# Nanobody variants against a bacterial DUF7662 domain-containing protein

Target, a DUF7662 domain-containing protein: MKQRSAHTGTANSAMAKYDPLRDHLKNSATGTVTLSFARIDELVGGLPRSARTHRAWWSNHEGRHVQAQAWLAAGRTVTSVDLVREQVAFQRMA

Starting nanobody, numbered sequentially along the chain: EVQLVESGGGLVQPGGSLTLSCAASGFTISPYLPAWYRQAPGKKRELVAGVWPYGGTFYMDSVKGRFTISRDNAKNSVYLQMNSLRAEDTAVYYCAAVGMRFPGRFYWGQGTLVTVSS

A model of the two together, with the target as the first chain:
């Protein structure tokens, strides 16, 4: 991923880190979407260590965590996190 | 037994205001993330606003500055104040409560219709 230059750049857009996850989940047609940590890492440009080590990071209720806004805005909740298999399931809020 | 019951929907002119209410019964709403979603005819249900358990709020861009979500844990209720209403705000509005832990339990209300029309 290329470094940004703040001094000479053309117009650029600020994108919330987890918007690509939101968009991926919105575009998925299935009732439950299971993604690997590696896939999420690719989508969002880096999954923090806390996401890989703390199940609570994936909580639907974490207040200041913009990641939860991503899947809630996509109309989904996290239903399971498997730290061993490194997978997360996102269920559609029917 | 577990319910979210919305009220306050109706017909309103553009530029008008409405307050939606959502009362929880059969469970305590305070540990949940209450949120409002809406669904216009022929559209997917979309997130409008939410209140984090710690008190922060978030809004979709098109309603920012016009809508205000709030919660009253003592009344086991959530509110959506809608000001400067536009025709594109016409939708069925749903209250939701999203669970704190796994599995991600959630509850929906039955919806209340808001129609913004001259």
């Amino acid at each position: 991923m290329k470094q940004r230059s703040a001094h000479t750049g053309t117009a650029n857009s600020a994108m919330a880190k987890y918007d690509p996850l939101r968009d991926h989940l919105k575009n998925s047609a299935t009732g439950t979407v299971t993604l690997s940590f590696a896939r999420i890492d690719e989508l969002v440009g880096g999954l923090p260590r806390s996401a890989r080590t703390h199940r609570a990071w994936w909580s639907n209720h974490e207040g200041r965590h913009v990641q939860a806004q991503a899947w809630l805005a996509a109309g989904r909740t996290v239903t399971s996190v498997d730290l061993v298999r490194e997978q997360v399931a996102f269920q559609r809020m029917a | 037994e577990v319910q979210l019951v919305e009220s306050g929907g109706g017909l309103v002119q553009p530029g008008g205001s409405l307050t939606l209410s959502c009362a929880a019964s059969g469970f305590t709403i305070s540990p949940y993330l209450p949120a409002w979603y809406r669904q216009a005819p022929g559209k997917k249900r979309e997130l409008v606003a939410g209140v984090w358990p710690y008190g922060g709020t978030f809004y979709m861009d098109s309603v920012k500055g016009r809508f205000t979500i709030s919660r009253d844990n003592a009344k086991n209720s959530v509110y959506l104040q809608m000001n400067s209403l536009r025709a594109e705000d016409t939708a069925v509005y749903y209250c939701a409560a999203v669970g704190m832990r796994f599995p991600g339990r959630f509850y929906w209300g039955q919806g209340t219709l808001v129609t913004v029309s001259s």

All structures and binding outcomes here are predictions from modeled interfaces, not measurements.

## Variant 1: G104V

Binder G104, in CDR3, hydrogen-bonds through its backbone to target T77 and V78. G104V yields a binder predicted to be about equivalent to the start, which remains the working design. Valine rests against T77, but those hydrogen bonds disappear, so the gain and loss may cancel.

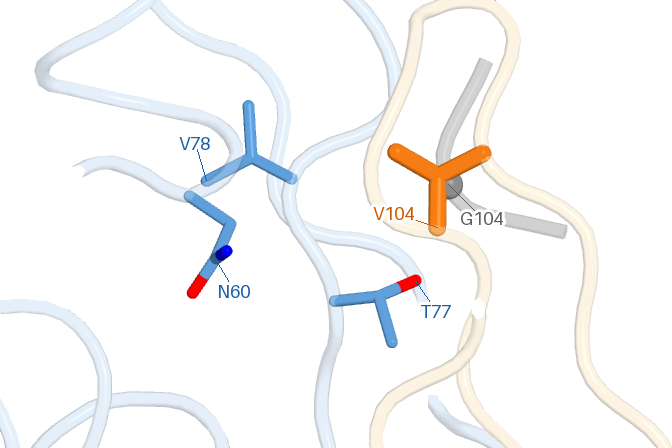
G104V, with the old side chain gray, the new one orange, and target N60, T77 and V78 blue. Dashes in these pictures mark polar contacts in a single prediction; the discussion ignores those that don't recur across predictions.

## Variant 2: G104W

Tryptophan replaces the same glycine beside target T77 and V78. Following G104W, the nanobody is predicted to bind more weakly, and glycine stays. No reliable pose emerges, so crowding by the large ring is only a plausible explanation.

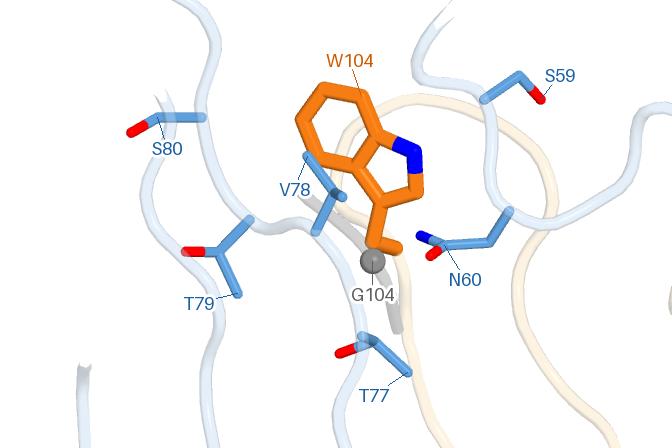
G104W overlaid on the earlier pose, with target S59, N60 and T77 to S80.

## Variant 3: W52Y

Binder W52, in CDR2, lies against target H61, Q69 and L72. The predicted grip of the W52Y variant loosens sharply, and tryptophan stays. The complex cannot be modeled with confidence; tyrosine's smaller ring may cover this patch less well.

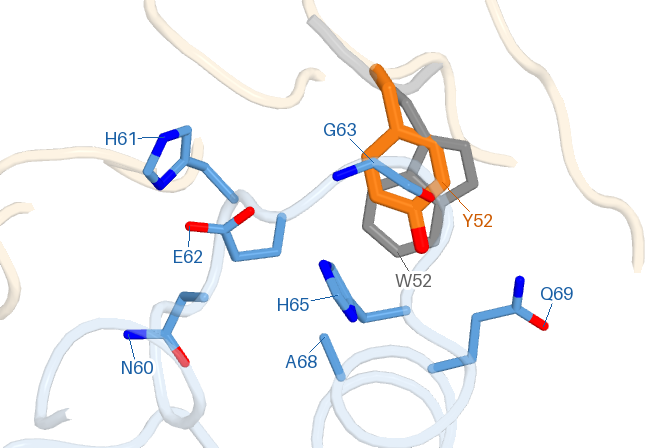
W52Y overlaid on the earlier pose, with target residues including H61, H65 and Q69.

## Variant 4: G104T

Threonine replaces binder G104, whose backbone bonds to target T77 and V78. Think of G104T as a predicted upgrade to binding; it enters the working design.

Threonine touches T77 and hydrogen-bonds to the V78 backbone. Binder G99 and M100 gain backbone bonds to target N60, while some contacts with target H61 and Q69 lapse. Since similarly sized valine is neutral, the hydroxyl may be what helps in this setting.

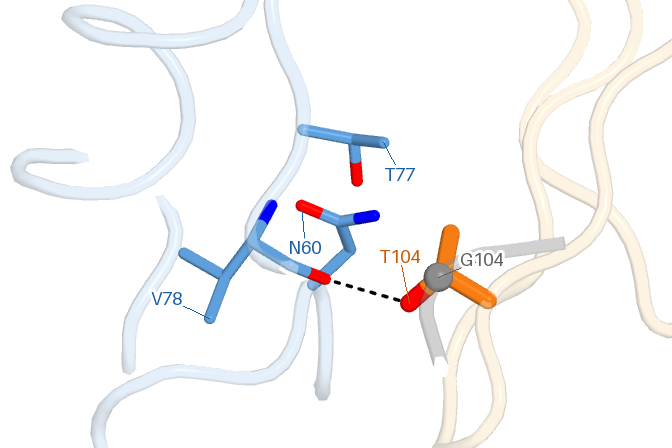
G104T with target N60, T77 and V78.

## Variant 5: Y54D

Binder Y54, in CDR2, contacts target E62 and H65 and hydrogen-bonds to the latter. Applied to the working design, Y54D yields a tighter predicted binder and is carried forward. Aspartate has no steady partner in this model, although binder W52 regains target Q69. Other contacts are lost, and the structure does not clearly explain the gain.

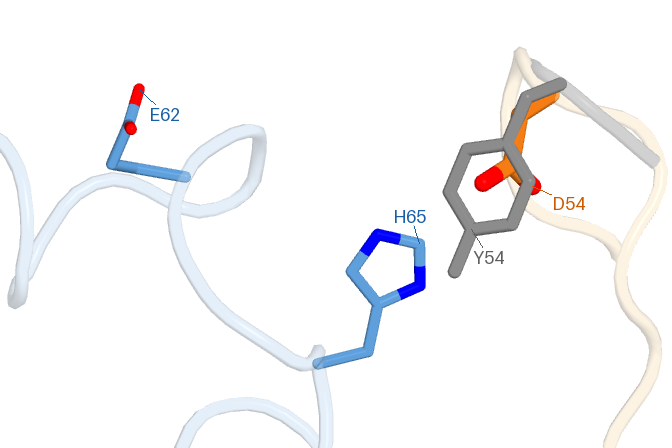
Y54D with target E62 and H65.

## Variant 6: G99S

Binder G99, in CDR3, makes a backbone hydrogen bond to target N60. Following G99S, the nanobody is expected to bind more weakly, so glycine stays. Serine only grazes N60, and the backbone bond between binder M100 and target H61 disappears. The loop may need a conformation that glycine adopts more easily.

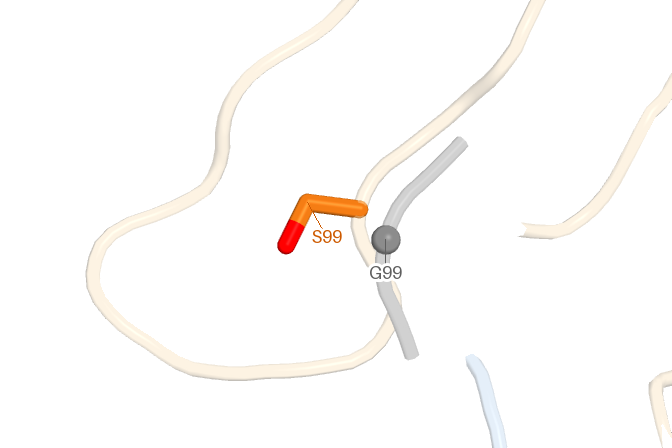
G99S, with no target residue near enough to draw.

## Variant 7: F106L

Binder F106, in CDR3, sits against target M93. The modeled grip of the F106L variant neither tightens nor loosens appreciably, and phenylalanine is retained. Leucine also reaches M93, suggesting that another hydrophobic side chain suffices here, although binder G99 and W108 lose hydrogen bonds to the target.

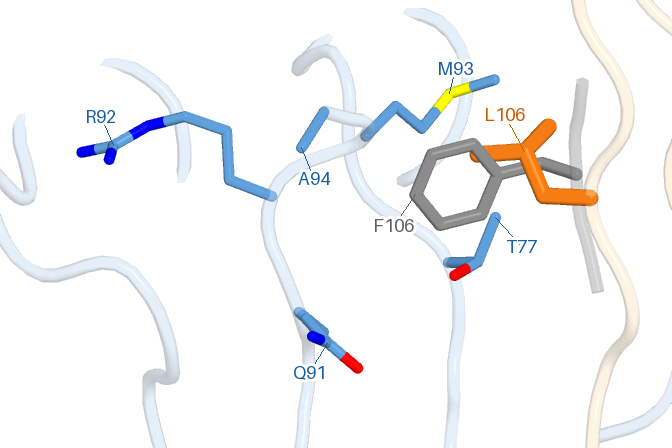
F106L with target T77 and Q91 to A94.

## Variant 8: F58L

Binder F58, in CDR2, leans on target Q69. Think of F58L as a large downgrade to predicted binding; it is dropped. Leucine still touches Q69, while binder M100 loses its backbone bond to target H61. A flat aromatic face may fit against the glutamine better than a branched side chain does.

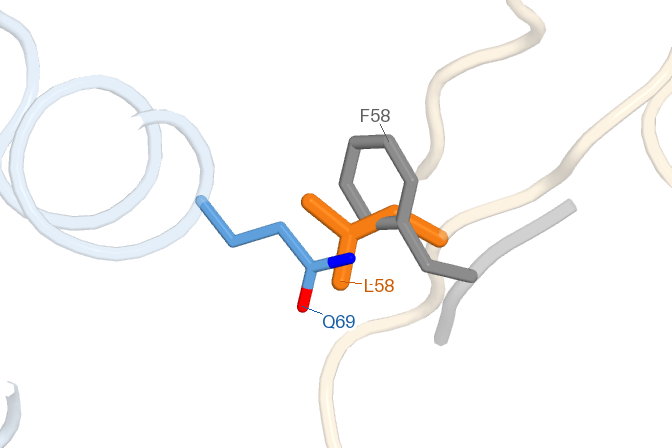
F58L with target Q69.

## Variant 9: F58G

Glycine removes the binder F58 side chain that meets target Q69. F58G yields a much looser predicted binder and is not kept. There is no trustworthy pose to inspect, but the result, like that for leucine, suggests the ring matters.

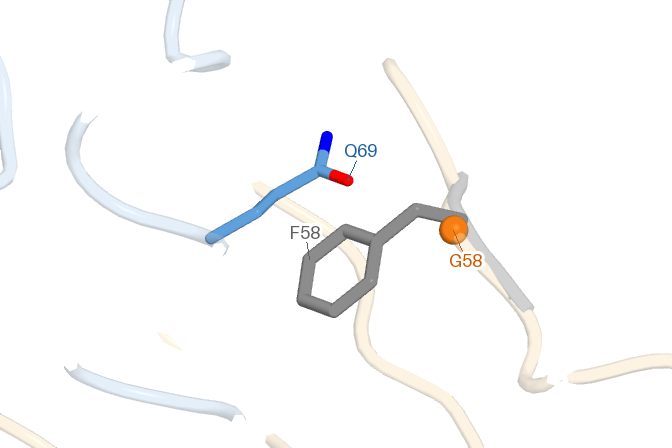
F58G overlaid on the earlier pose, with target Q69.

## Variant 10: M100E

Binder M100, in CDR3, touches target N60 and H61 and shares a backbone hydrogen bond with H61. Following M100E, the nanobody is predicted to bind more strongly, and the working design becomes Y54D/M100E/G104T.

Glutamate only brushes H61, but binder L33, W52 and P53 all gain contact with that histidine. The benefit may come from this repacking more than from any direct glutamate interaction.

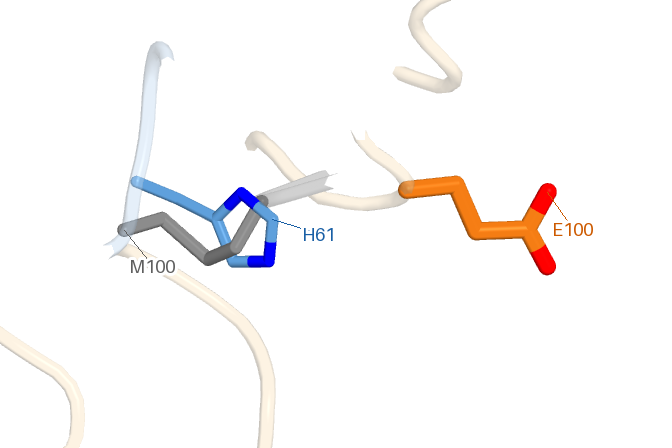
M100E with target H61, the old binder overlaid on the new pose.

## Variant 11: P31G

Binder P31, in CDR1, makes only glancing contact with target H61. The computed grip of the P31G variant loosens greatly, so proline stays. Glycine has no steady target contact, binder W52 loses H61, and a salt bridge between binder R101 and target E62 breaks. Proline's rigidity may help position the neighboring loops.

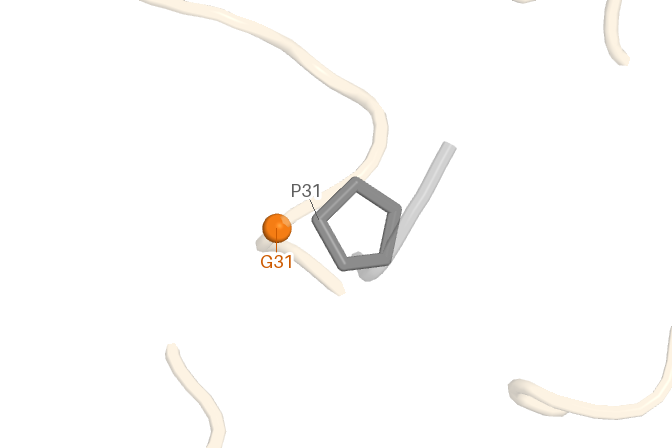
P31G, with no target residue close enough to show.

## Variant 12: P34L

Binder P34, also in CDR1, has no consistent contact with the target. Think of P34L as a predicted downgrade to binding; proline is kept. Leucine makes no steady contact either, but binder R101 loses its bridge to target E62, and binder F102 leaves target W58. The effect is probably indirect.

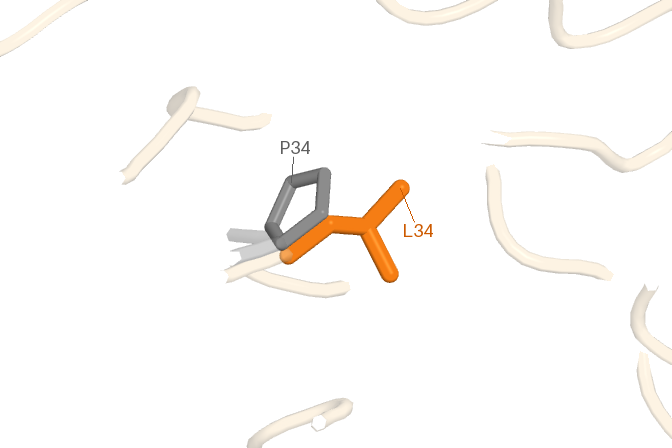
P34L, with no target residue within drawing range.

## Variant 13: F102Q

Binder F102, in CDR3, nestles among target R55, W58, V78, T79 and V81. F102Q yields a far looser predicted binder and is set aside. Glutamine hydrogen-bonds to the T79 backbone and touches target T79 and S80, but abandons the rest of the patch. A polar bond apparently cannot repay the lost hydrophobic packing.

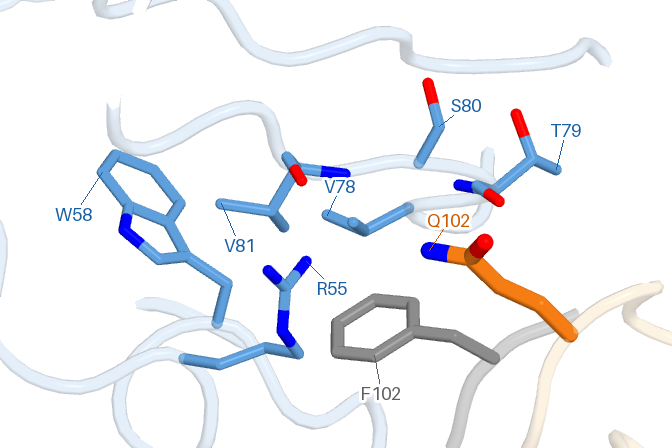
F102Q with target R55, W58 and V78 to V81.

## Variant 14: D54L

In the working design, binder D54 now rests against target R64 and forms a salt bridge with it. Following D54L, predicted binding is much weaker, and aspartate stays. Leucine contacts target E62 instead, and binder R101 loses its bridge to that residue. Aspartate outperforms both tyrosine and leucine, suggesting that this charged stretch suits a small acidic side chain.

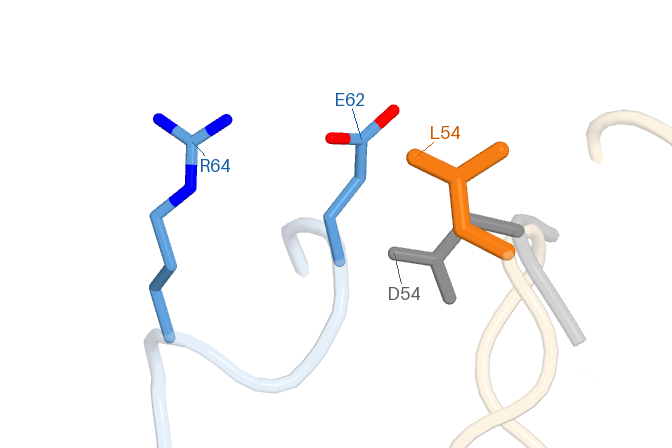
D54L with target E62 and R64.

## Variant 15: F106L

Binder F106 still contacts target M93, now with M100E in place. The predicted grip of this F106L variant loosens, so phenylalanine remains. Leucine keeps the M93 contact, but binder F102 loses target W58. That knock-on change may explain why a previously neutral mutation now carries a cost.

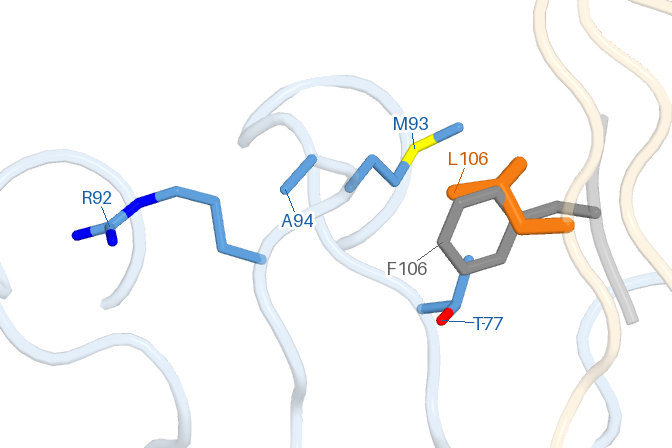
F106L with target T77, R92, M93 and A94.

## Variant 16: W52Y

Binder W52 now spans target H61, R64, H65 and Q69. Think of W52Y here as a major downgrade to modeled binding; tryptophan stays. Tyrosine keeps H61 and R64 and hydrogen-bonds to Q69, but loses H65, and the bridge from binder R101 to target E62 disappears. The broader indole ring again seems the better fit.

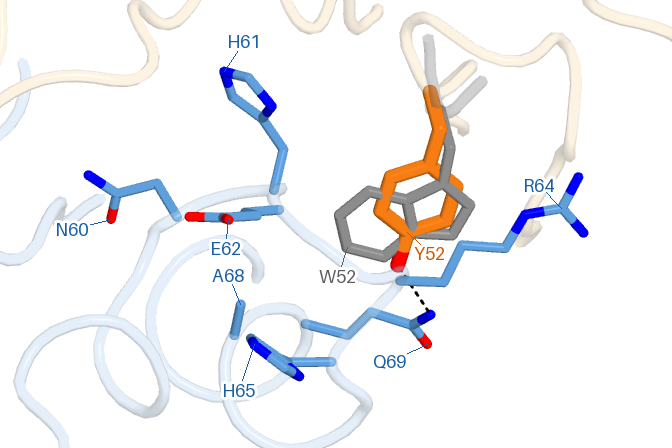
W52Y with target residues including H61, E62, R64, H65 and Q69.

## Variant 17: T104G

Binder T104 touches target T77 and hydrogen-bonds to target N60 and the V78 backbone. T104G, which restores the starting residue, yields a tighter predicted binder and is carried forward.

Glycine holds no steady target contact, but binder R101 gains packing against target A56 and E62. With Y54D and M100E present, a flexible CDR3 may be worth more than threonine's bonds.

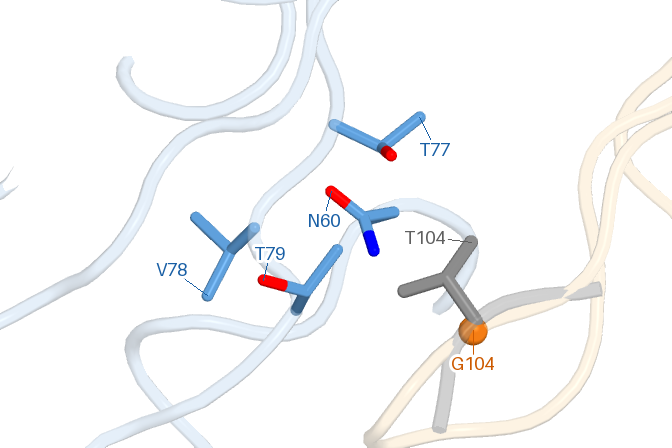
T104G with target N60, T77, V78 and T79.

## Variant 18: P31G

With G104 restored, binder P31 still only skims target H61. Following P31G, the nanobody is predicted to bind far more weakly, and proline stays. Glycine skims H61 too, while binder V98 and R101 lose packing against target N60 and E62, respectively. This again points to a structural role for proline.

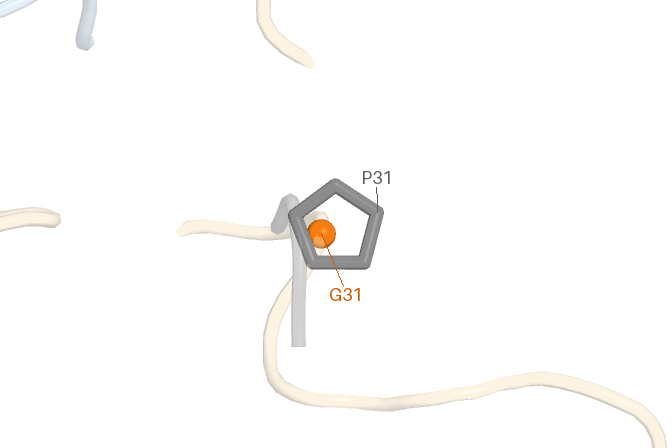
P31G, with no target residue near enough to appear.

## Variant 19: P34L

Binder P34 still lacks a steady target contact. The predicted grip of this P34L variant is about unchanged, and the working design stands. Leucine also finds no steady partner. Binder L33 and L47 gain target L72, perhaps offsetting the contacts that binder W52 and R101 lose with target Q69 and A56.

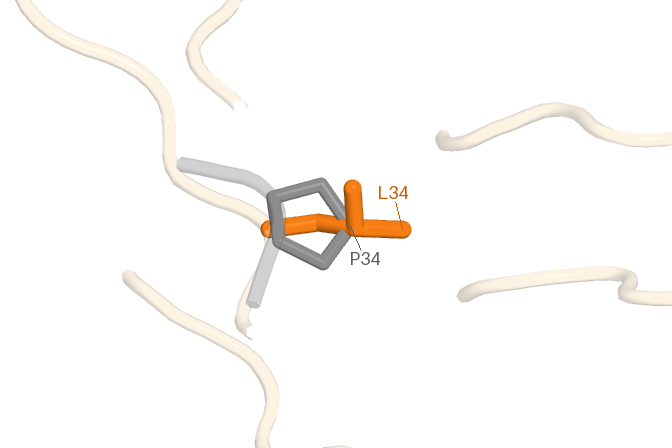
P34L, with no target residue close enough to draw.

## The final design

The best design is Y54D/M100E, with glycine back at position 104. Its interface is confidently modeled, and its predicted binding is far stronger than that of the start.

Final sequence: EVQLVESGGGLVQPGGSLTLSCAASGFTISPYLPAWYRQAPGKKRELVAGVWPDGGTFYMDSVKGRFTISRDNAKNSVYLQMNSLRAEDTAVYYCAAVGERFPGRFYWGQGTLVTVSS

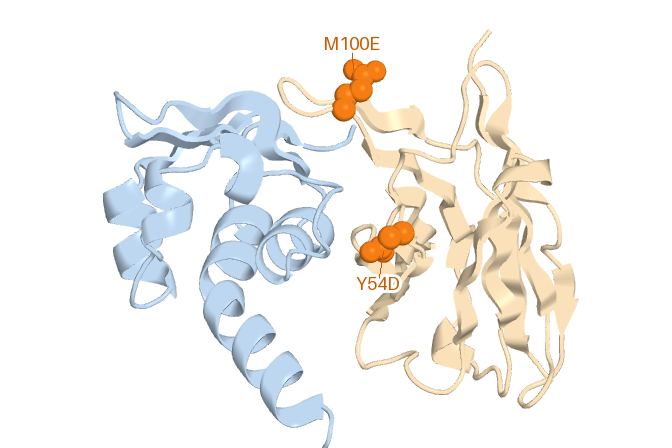
The final complex, with the target pale blue, the binder pale orange and the side chains changed by Y54D/M100E as orange spheres.

## What this target wants from a binder

The predictions favor an interface carried by aromatic side chains. Binder W52 covers target H61, R64, H65 and Q69, binder F58 lies against target Q69, and binder F102 occupies the largely hydrophobic patch around target W58, V78 and V81. Binder F106 joins framework residues Y37 and W108 around target M93, where leucine at 106 is at best neutral.

For charged contacts, the models favor a small acid at binder position 54, opposite target R64, and often lose the bridge from binder R101 to target E62 in weaker variants. Glutamate is preferred to methionine at binder position 100 despite little direct contact. Loop shape also appears to count, favoring binder P31 and G99.

The predictions argue against shrinking the aromatics at binder positions 52, 58 and 102, even in exchange for a hydrogen bond, and against leucine at 54, glycine at 31 or tryptophan at 104. The choice between glycine and threonine at 104, like the tolerance for leucine at 34 and 106, depends on the rest of the binder and is worth retesting whenever the design changes.